Nanobody mutants against a Flavobacteriaceae HMA domain-containing protein

The target is an HMA domain-containing protein from Flavobacteriaceae: MKKIILALVVACSTLTIQAQELKKDEVQVTQQKPNKNKKVEFEVNGNCDMCKKRIEKAAYSVKGVKSAIWNADHQDIHLIIDESKCSVLDVQKAIAKVGHDTAGVKATDEQYGAIHGCCQYRTQETH

The starting nanobody, numbered sequentially like the target, is: QVQLVESGGALVQPGGSLRLSCAASGFTLSGAANRWYRQAPGKEREWVAGIPVINDRKSYEDSVKGRFTISRDDARNTVYLQMNSLKPEDTAVYYCAAVDYSSYLLLESEEYWGQGTQVTVSS

Here is the predicted structure of the unmutated complex.
Amino acid sequence: MKKIILALVVACSTLTIQAQELKKDEVQVTQQKPNKNKKVEFEVNGNCDMCKKRIEKAAYSVKGVKSAIWNADHQDIHLIIDESKCSVLDVQKAIAKVGHDTAGVKATDEQYGAIHGCCQYRTQETH
Amino acid sequence: QVQLVESGGALVQPGGSLRLSCAASGFTLSGAANRWYRQAPGKEREWVAGIPVINDRKSYEDSVKGRFTISRDDARNTVYLQMNSLKPEDTAVYYCAAVDYSSYLLLESEEYWGQGTQVTVSS
Repeated sequence: MKKIILALVVACSTLTIQAQELKKDEVQVTQQKPNKNKKVEFEVNGNCDMCKKRIEKAAYSVKGVKSAIWNADHQDIHLIIDESKCSVLDVQKAIAKVGHDTAGVKATDEQYGAIHGCCQYRTQETH
Repeated sequence: QVQLVESGGALVQPGGSLRLSCAASGFTLSGAANRWYRQAPGKEREWVAGIPVINDRKSYEDSVKGRFTISRDDARNTVYLQMNSLKPEDTAVYYCAAVDYSSYLLLESEEYWGQGTQVTVSS
């Protein structure tokens, strides 16, 4: 059933199928029914236990996040979220805001520069 | 359709070196996280090394740091594991894996695994 959910957006410009070039930022994943326990994974960079605490705290600050476990080895986070309350992008933005790059949203240089030196993952190996 | 094929596993003496290769077909490795795992006899599979999608920041399990190097050749769509200073405890079947997070937009991430290549370190 969930495999039938297609996020199709027709962007328009040209060529053939007309209207096809919708703005990339407006392409939406269409979901038939919000999953209150959606399992989600995406990359998040970090080094250490301080990074783990910061990343997970940021994820939990988003209403609808039920579980957040960051794995330093895989450099990814495993979430369970209530899709009726938040999106993956909401969580990625929250994590990037506290200085950690994610697959969908990168921290600004200012946000990254504000984290502890031992957590400056862009130039260091994991601890 | 999607396929990962490891090669380069061999019998080698302690202190020796090997380079494992993982060639991908049916998708592009640089668009996915690339990882190496290993499984020793009677043990659970463990992560060894990885390259994330979002940058070129390589990471390693503690026991292989300084001895193993992961790299990727985008032109050949192949990821490598250079293994130096091999020890008997490195004996295992080595698997490459790719994790495609882009399919998350379709509500599922996809993992692709190779068949494994045997590395044996003994005198």

All structures and binding outcomes here are computed predictions, not measurements.

Q: Is a nanobody with lysine in place of Ser59 and proline in place of Ser109 a gain, a loss or neutral for binding?

A: A predicted gain. Both serines only graze the target. In CDR2, the longer Lys59 lies against target Asp73 and Gln75 and hydrogen-bonds to the backbone of His127, while Pro109 in CDR3 rests on target Glu41. Either edit may help by filling out a loose contact, and both are carried forward.

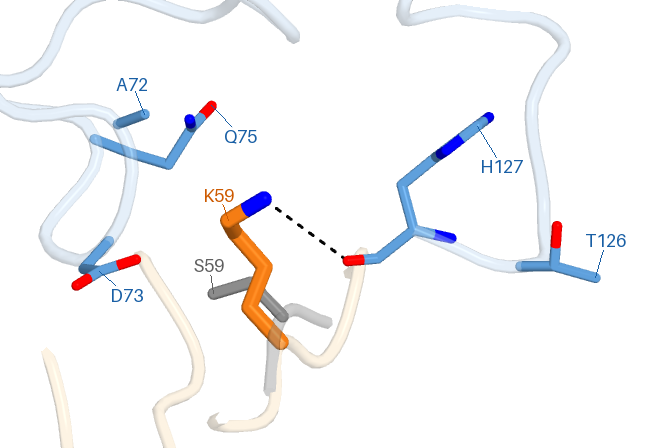
Lysine in place of Ser59 near target Asp73, Gln75 and His127, with the old side chain gray, the new one orange and target residues blue. Throughout, dashed lines are the polar contacts of just the one model drawn; a bond that most other predictions lack is treated as absent in the text.

Q: Does a mutant with arginine in place of Asn55, phenylalanine in place of Tyr101 and tryptophan in place of Leu105 bind worse than the best design so far?

A: Yes, it is predicted to be far worse, with no reliable placement on the target. Phenylalanine lacks the hydroxyl that lets Tyr101 in CDR3 bond to target Asp76, and arginine may not suit Asn55's spot against target Asn45. Leu105 has no stable contact to lose. The edits' effects cannot be separated.

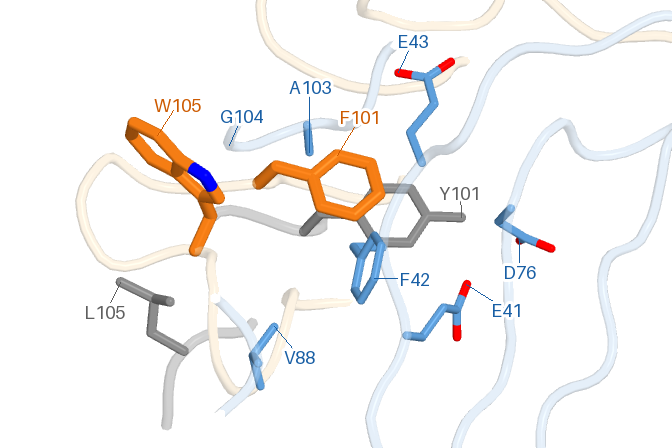
Phenylalanine in place of Tyr101 and tryptophan in place of Leu105, with target Phe42, Glu43, Asp76 and Val88.

Q: What does threonine in place of Pro52 do to complex formation?

A: It is predicted to favor it, and the edit is kept. This CDR2 residue still touches target Gln75 and now meets Glu43 too. Nearby, binder Asn55 gains a hydrogen bond to target Asp101 and contact with Arg122. Removing proline's rigid ring may let the loop settle more comfortably.

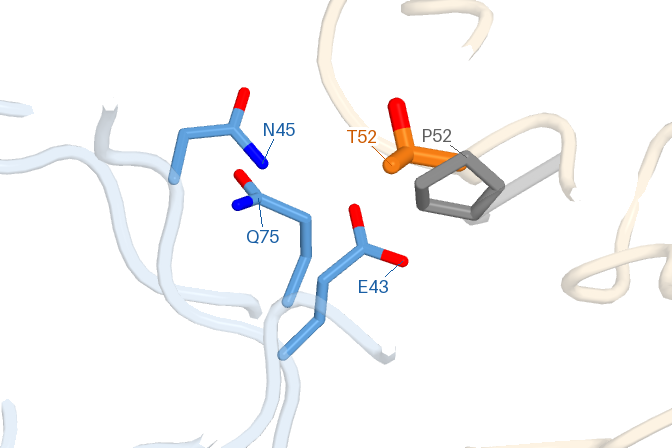
Threonine in place of Pro52, with target Glu43, Asn45 and Gln75.

Q: If we put arginine in place of Glu108, should the binder improve?

A: No, expect no meaningful change. Either CDR3 side chain leans on target Lys39, and arginine adds a salt bridge to Glu41. The new charge pair may only repay the cost of shedding water. Glu108 stays.

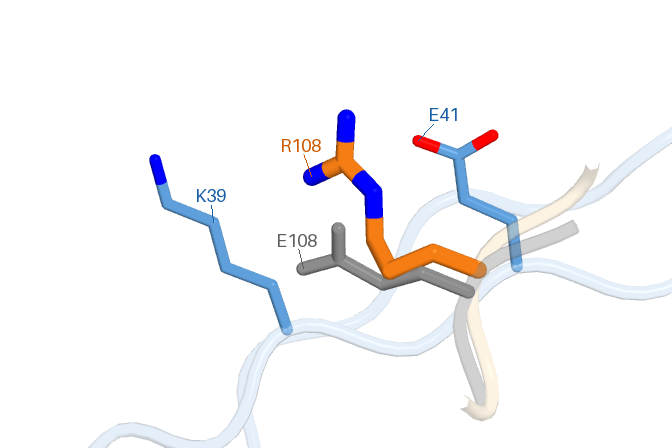
Arginine in place of Glu108, with target Lys39 and Glu41.

Q: Do tyrosine in place of Asn55, threonine in place of Arg57 and leucine in place of Lys59 amount to a gain, a loss or neither?

A: A large predicted loss. Arg57 in CDR2 hydrogen-bonds to target Asn47, Gln75 and the backbones of Gly46 and Tyr121, a network the short threonine cannot span. Tyr55 and Leu59 still engage the target, so the missing arginine is the likeliest cause, though it is not isolated.

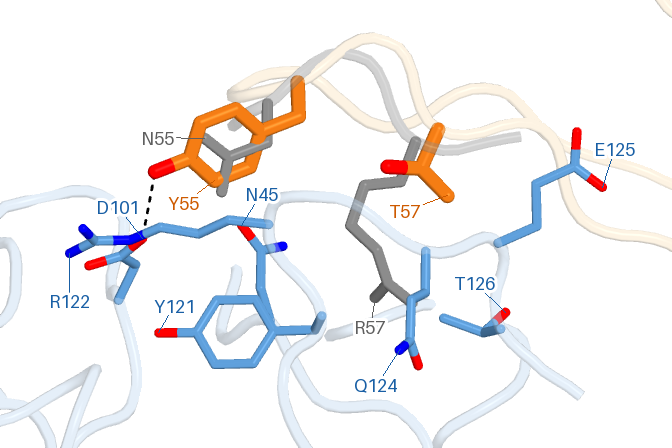
Tyrosine in place of Asn55 and threonine in place of Arg57, with target Asn45, Asp101, Tyr121 and Arg122.

Q: Is binding worse with histidine in place of Arg35 and tyrosine in place of Thr52?

A: Yes, the prediction is much worse, and the complex has no trustworthy structure. Arg35 in CDR1 bonds to target His74 and forms a salt bridge with Asp76, which a shorter, mostly neutral histidine is unlikely to match. Tyrosine may also crowd target Glu43 and Gln75.

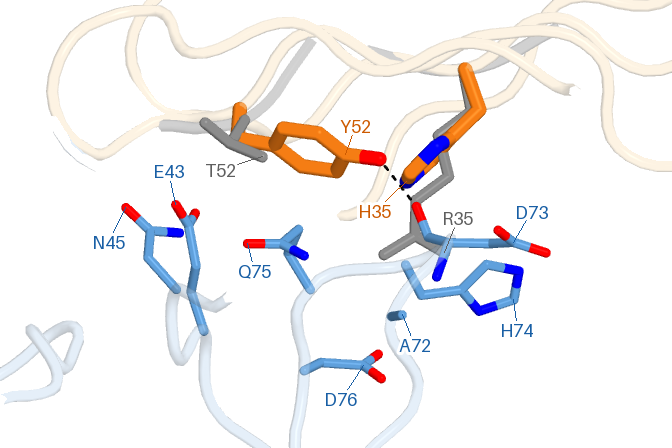
Histidine in place of Arg35 and tyrosine in place of Thr52, with target Glu43, His74, Gln75 and Asp76.

Q: How does complex formation respond to leucine in place of Val53, glycine in place of Asn55 and valine in place of Ser103?

A: It is predicted to be disfavored. Leu53 keeps the backbone hydrogen bond to target Glu43, and binder position 103 has no lasting contact either way. Suspicion falls on glycine, which gives up Asn55's bonds to target Asn45 and Asp101 and its contact with Arg122.

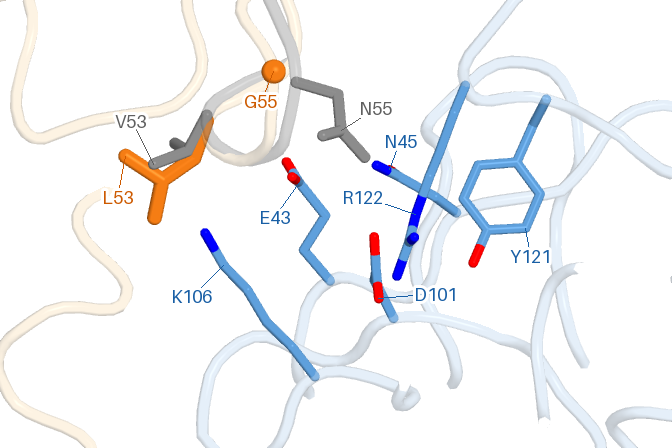
Glycine in place of Asn55 and leucine in place of Val53, with target Glu43, Asn45, Asp101 and Arg122.

Q: Should we expect improvement from lysine in place of Ile54, threonine in place of Arg57 and histidine in place of Lys59?

A: No, expect a steep decline. The mutant finds no convincing binding position, so only the old contacts offer clues. Ile54 in CDR2 nestles among target Glu43, Asn45, Asp101, Thr102 and Ala103. Changing it along with Arg57 and Lys59 probably removes much of the loop's support.

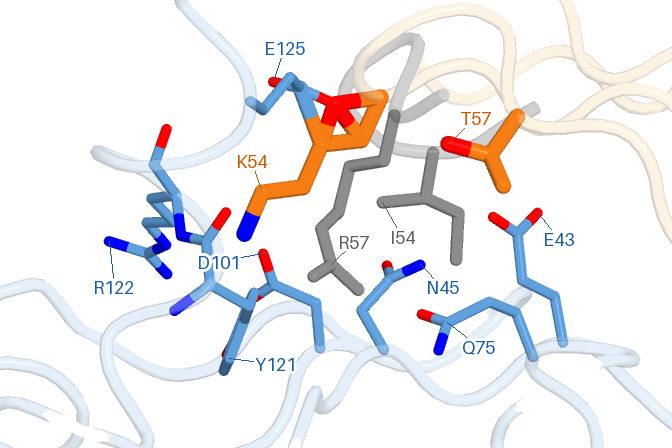
Lysine in place of Ile54 and threonine in place of Arg57, with target Glu43, Asn45, Asp101 and Tyr121.

Q: Is the mutant with threonine in place of Ile54, lysine in place of Arg57 and leucine in place of Lys59 a gain, a loss or neutral?

A: A predicted loss. Thr54 adds a hydrogen bond to target Glu43 but covers less of the surrounding patch. Lys57 keeps the charge and the bonds to target Asn47 and Tyr121, yet misses Gly46 and Gln75, and binder Asn55 loses its hydrogen bonds. These similar side chains appear to be only partial substitutes.

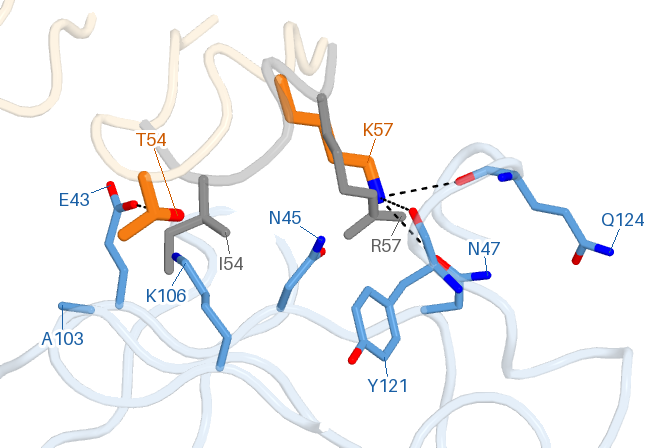
Lysine in place of Arg57 and threonine in place of Ile54, with target Glu43, Asn47, Ala103 and Tyr121.

Q: With alanine in place of Val53, threonine in place of Lys58 and glycine in place of Leu107, is binding worse than in the best design so far?

A: No, it is predicted to be better, and all three edits are carried forward. Thr58 in CDR2 hydrogen-bonds to target Glu125, whereas lysine only brushes Thr126. Ala53 and Gly107 preserve backbone bonds to target Glu43 and Glu41, respectively. CDR3 also gains contacts: Tyr104's backbone bonds to target Gln92, Leu105 meets target Leu89, and Glu108 pairs with target Lys38. Smaller side chains may let the loops settle, but no single edit can be credited.

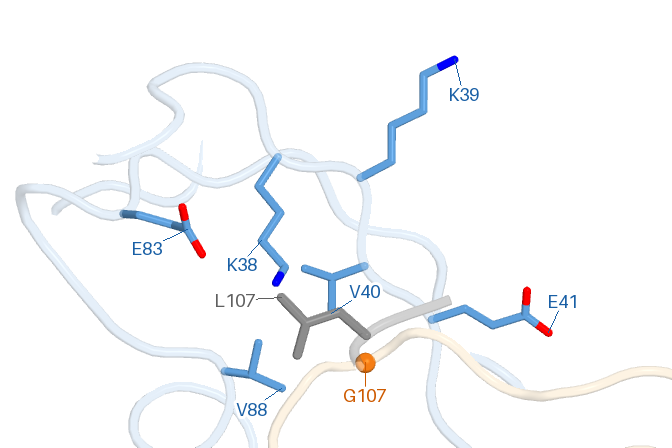
Glycine in place of Leu107, with target Lys38, Val40 and Glu41.

Q: What effect does arginine in place of Gly107 have on complex formation?

A: It is predicted to hinder it. Arginine lies along target Lys38, Val40 and Val88 and forms a salt bridge with Glu83, but the backbone pairing with Glu41 disappears. Binder Tyr104, Leu105 and Leu106 also lose contacts. The new side-chain interactions apparently do not make up for unseating the loop.

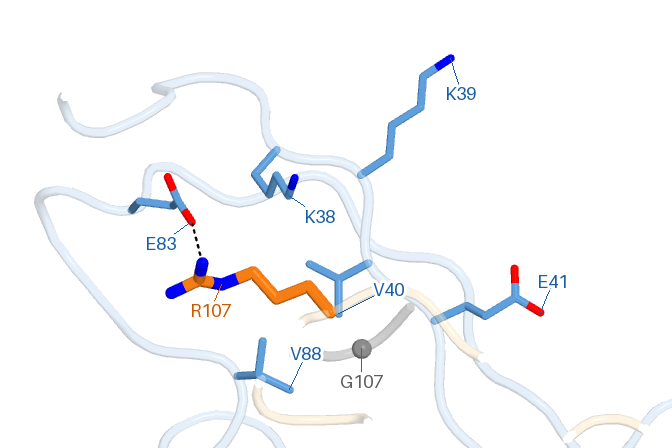
Arginine in place of Gly107, with target Lys38, Glu41, Glu83 and Val88.

Q: If we introduce leucine in place of Arg35, histidine in place of Arg57 and tyrosine in place of Pro109, should the binder improve?

A: No, a large decline is expected, with no dependable model of the complex. Leucine cannot form the salt bridge to target Asp76, histidine has less reach than arginine, and tyrosine may fit poorly against target Glu41. Any of these could contribute.

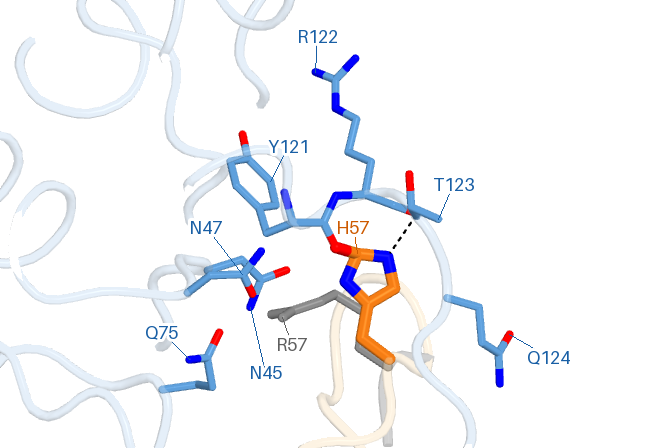
Histidine in place of Arg57, with target Asn47, Gln75 and Tyr121.

Q: Gain, loss or neutral: which describes methionine in place of Asn55, glutamate in place of Arg57 and phenylalanine in place of Lys59?

A: A heavy predicted loss, and how the mutant would sit is uncertain. Glutamate cannot donate hydrogen bonds to the target backbone at Gly46 and Tyr121 as arginine does. The other edits put nonpolar groups near target Asp101 and Asp73, plausibly worsening the mismatch.

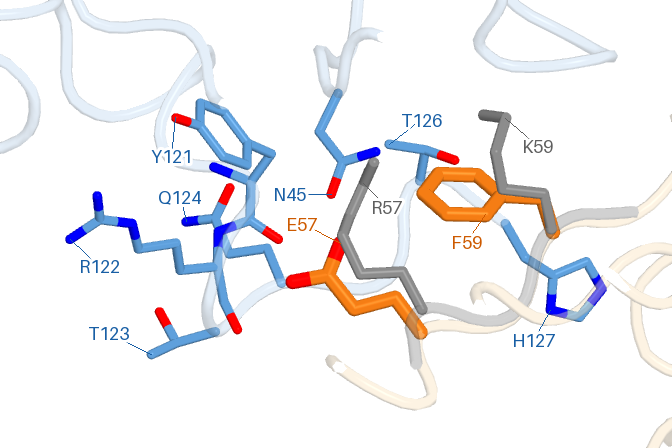
Glutamate in place of Arg57 and phenylalanine in place of Lys59, laid onto the earlier design's pose, with target Tyr121, Gln124 and Thr126.

Q: Is a mutant with tyrosine in place of Arg35 and histidine in place of Arg57 a worse binder?

A: Yes, it is predicted to be far worse. Tyr35 still holds target His74, and His57 still bonds to target Gly46 and Asn47. However, the salt bridge to target Asp76 and the bonds to Gln75 and Tyr121 are gone. The nanobody shifts, and CDR3 loses contacts with target Leu89 and Gln92. Aromatic rings seem to do only part of the arginines' work.

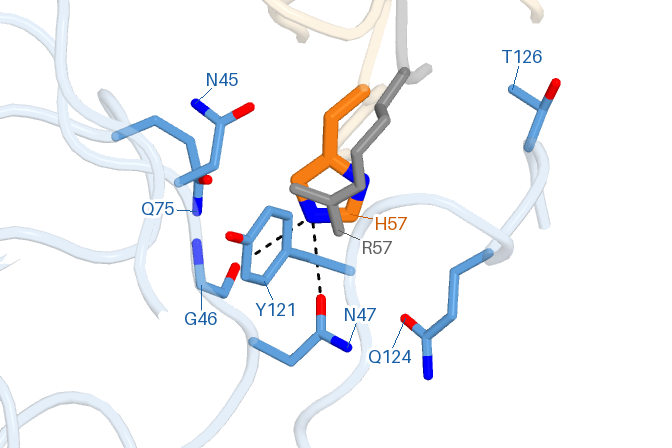
Histidine in place of Arg57, with target Gly46, Asn47, Gln75 and Tyr121.

Q: What happens to complex formation with lysine in place of Ile54 and lysine in place of Leu105?

A: It is predicted to be strongly disfavored. Lys54 keeps the backbone bond to target Glu43, but of isoleucine's broad packing only the contact with Ala103 remains. Lys105 lets go of target Leu89. Despite the acidic residues around it, binder position 54 seems to need nonpolar bulk more than charge, though the edits are not separated here.

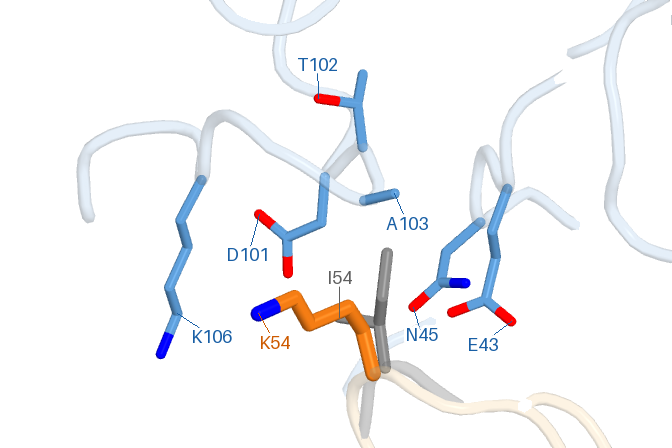
Lysine in place of Ile54, with target Glu43, Asp101, Thr102 and Ala103.

Q: Should leucine in place of Tyr101 improve the binder?

A: No, expect a decline. Leucine still touches target Phe42 and Glu43 and adds Glu41 and Asp76, but leaves Ala103. Further along CDR3, the hydrogen bond to target Gln92, the contact with Leu89 and the salt bridge to Lys38 vanish. The tyrosine ring may help position the whole loop.

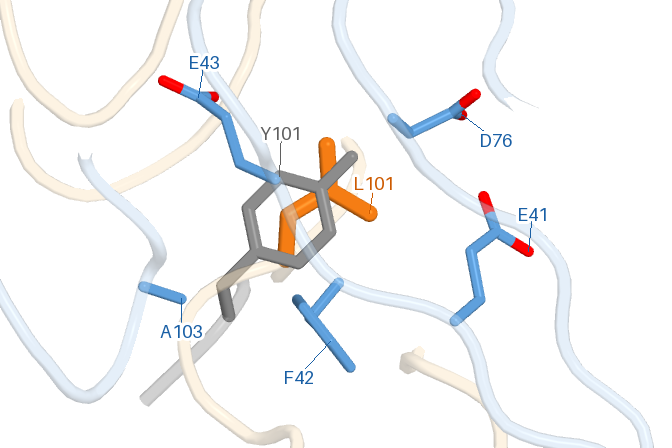
Leucine in place of Tyr101, with target Phe42, Glu43, Asp76 and Ala103.

Q: Does isoleucine in place of Gly107 count as a gain, a loss or neutral?

A: A predicted loss. Isoleucine only skims target Lys38 and forfeits the backbone pairing with Glu41, as arginine does. Size alone is an incomplete explanation, since leucine at this position makes that bond in earlier designs. The pairing itself appears to be what matters.

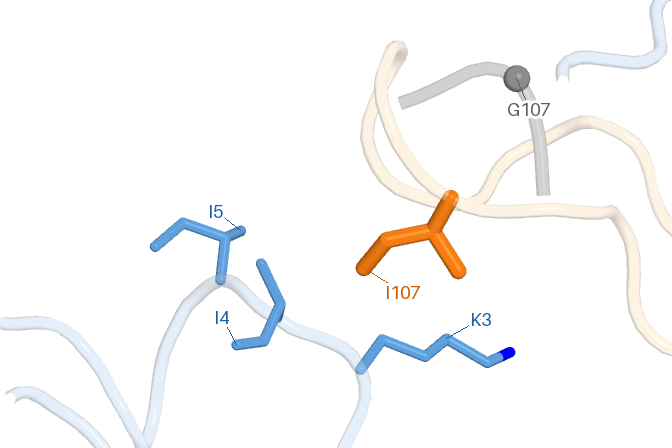
Isoleucine in place of Gly107, with the old binder laid onto the new pose and target Lys3, Ile4 and Ile5 drawn.

Q: Does arginine in place of Leu105 make binding worse than in the best design so far?

A: No, it is predicted to be about equivalent, and Leu105 stays. Arginine trades the contact with target Leu89 for a glancing touch on Val88, so that packing seems dispensable. This also hints that position 54 accounts for most of the double-lysine mutant's decline.

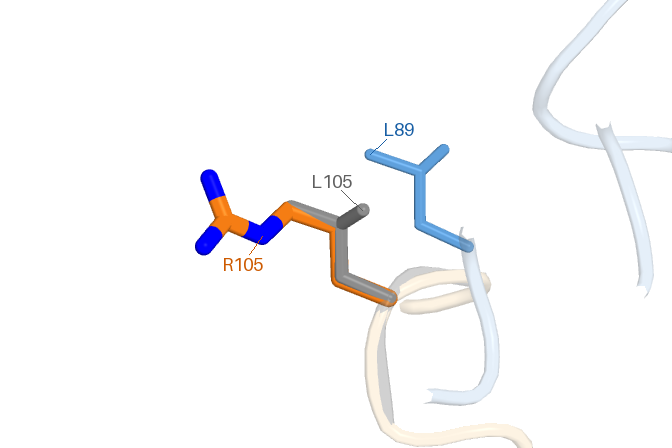
Arginine in place of Leu105, with target Leu89.

The best design overall, predicted to bind far better than the start, carries Thr52, Ala53, Thr58, Lys59, Gly107 and Pro109: QVQLVESGGALVQPGGSLRLSCAASGFTLSGAANRWYRQAPGKEREWVAGITAINDRTKYEDSVKGRFTISRDDARNTVYLQMNSLKPEDTAVYYCAAVDYSSYLLGEPEEYWGQGTQVTVSS

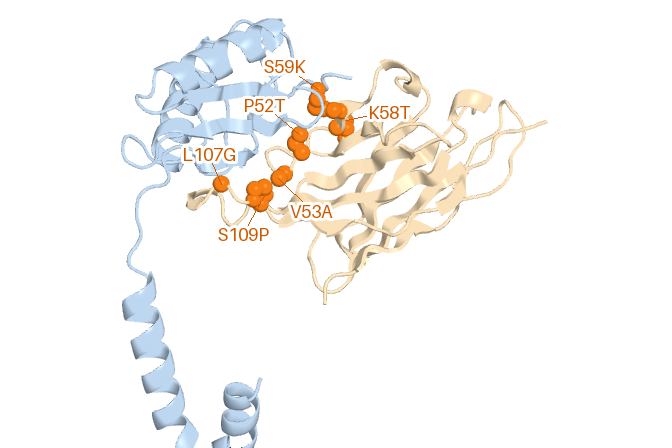
The final complex, with the target pale blue, the binder pale orange and the side chains that differ from the start as orange spheres.

Against this target, the predictions favor long hydrogen-bond donors at two binder positions: Arg35 for target His74 and Asp76, and Arg57 for target Gly46, Asn47, Gln75 and Tyr121. They also favor a branched, nonpolar Ile54 against target Glu43, Asn45 and Asp101 through Ala103, with a polar Asn55 beside it. Every mutant that replaces one of these fares worse, though always with other edits present. Framework Tyr37 and Trp47, never varied, supply aromatic contacts around target His74.

Elsewhere in CDR2, the predictions prefer threonine to proline at 52, and the polar Thr58 and Lys59 belong to favorable combinations. In CDR3 they favor Tyr101 over target Phe42 and Glu43, and a backbone at 107 that pairs with target Glu41, as glycine's does. Binder positions 105 and 108 each tolerate arginine. The changes to avoid are shortening the arginines at 35 and 57, putting lysine at 54, and adding side-chain contacts at the expense of CDR3's backbone bonds.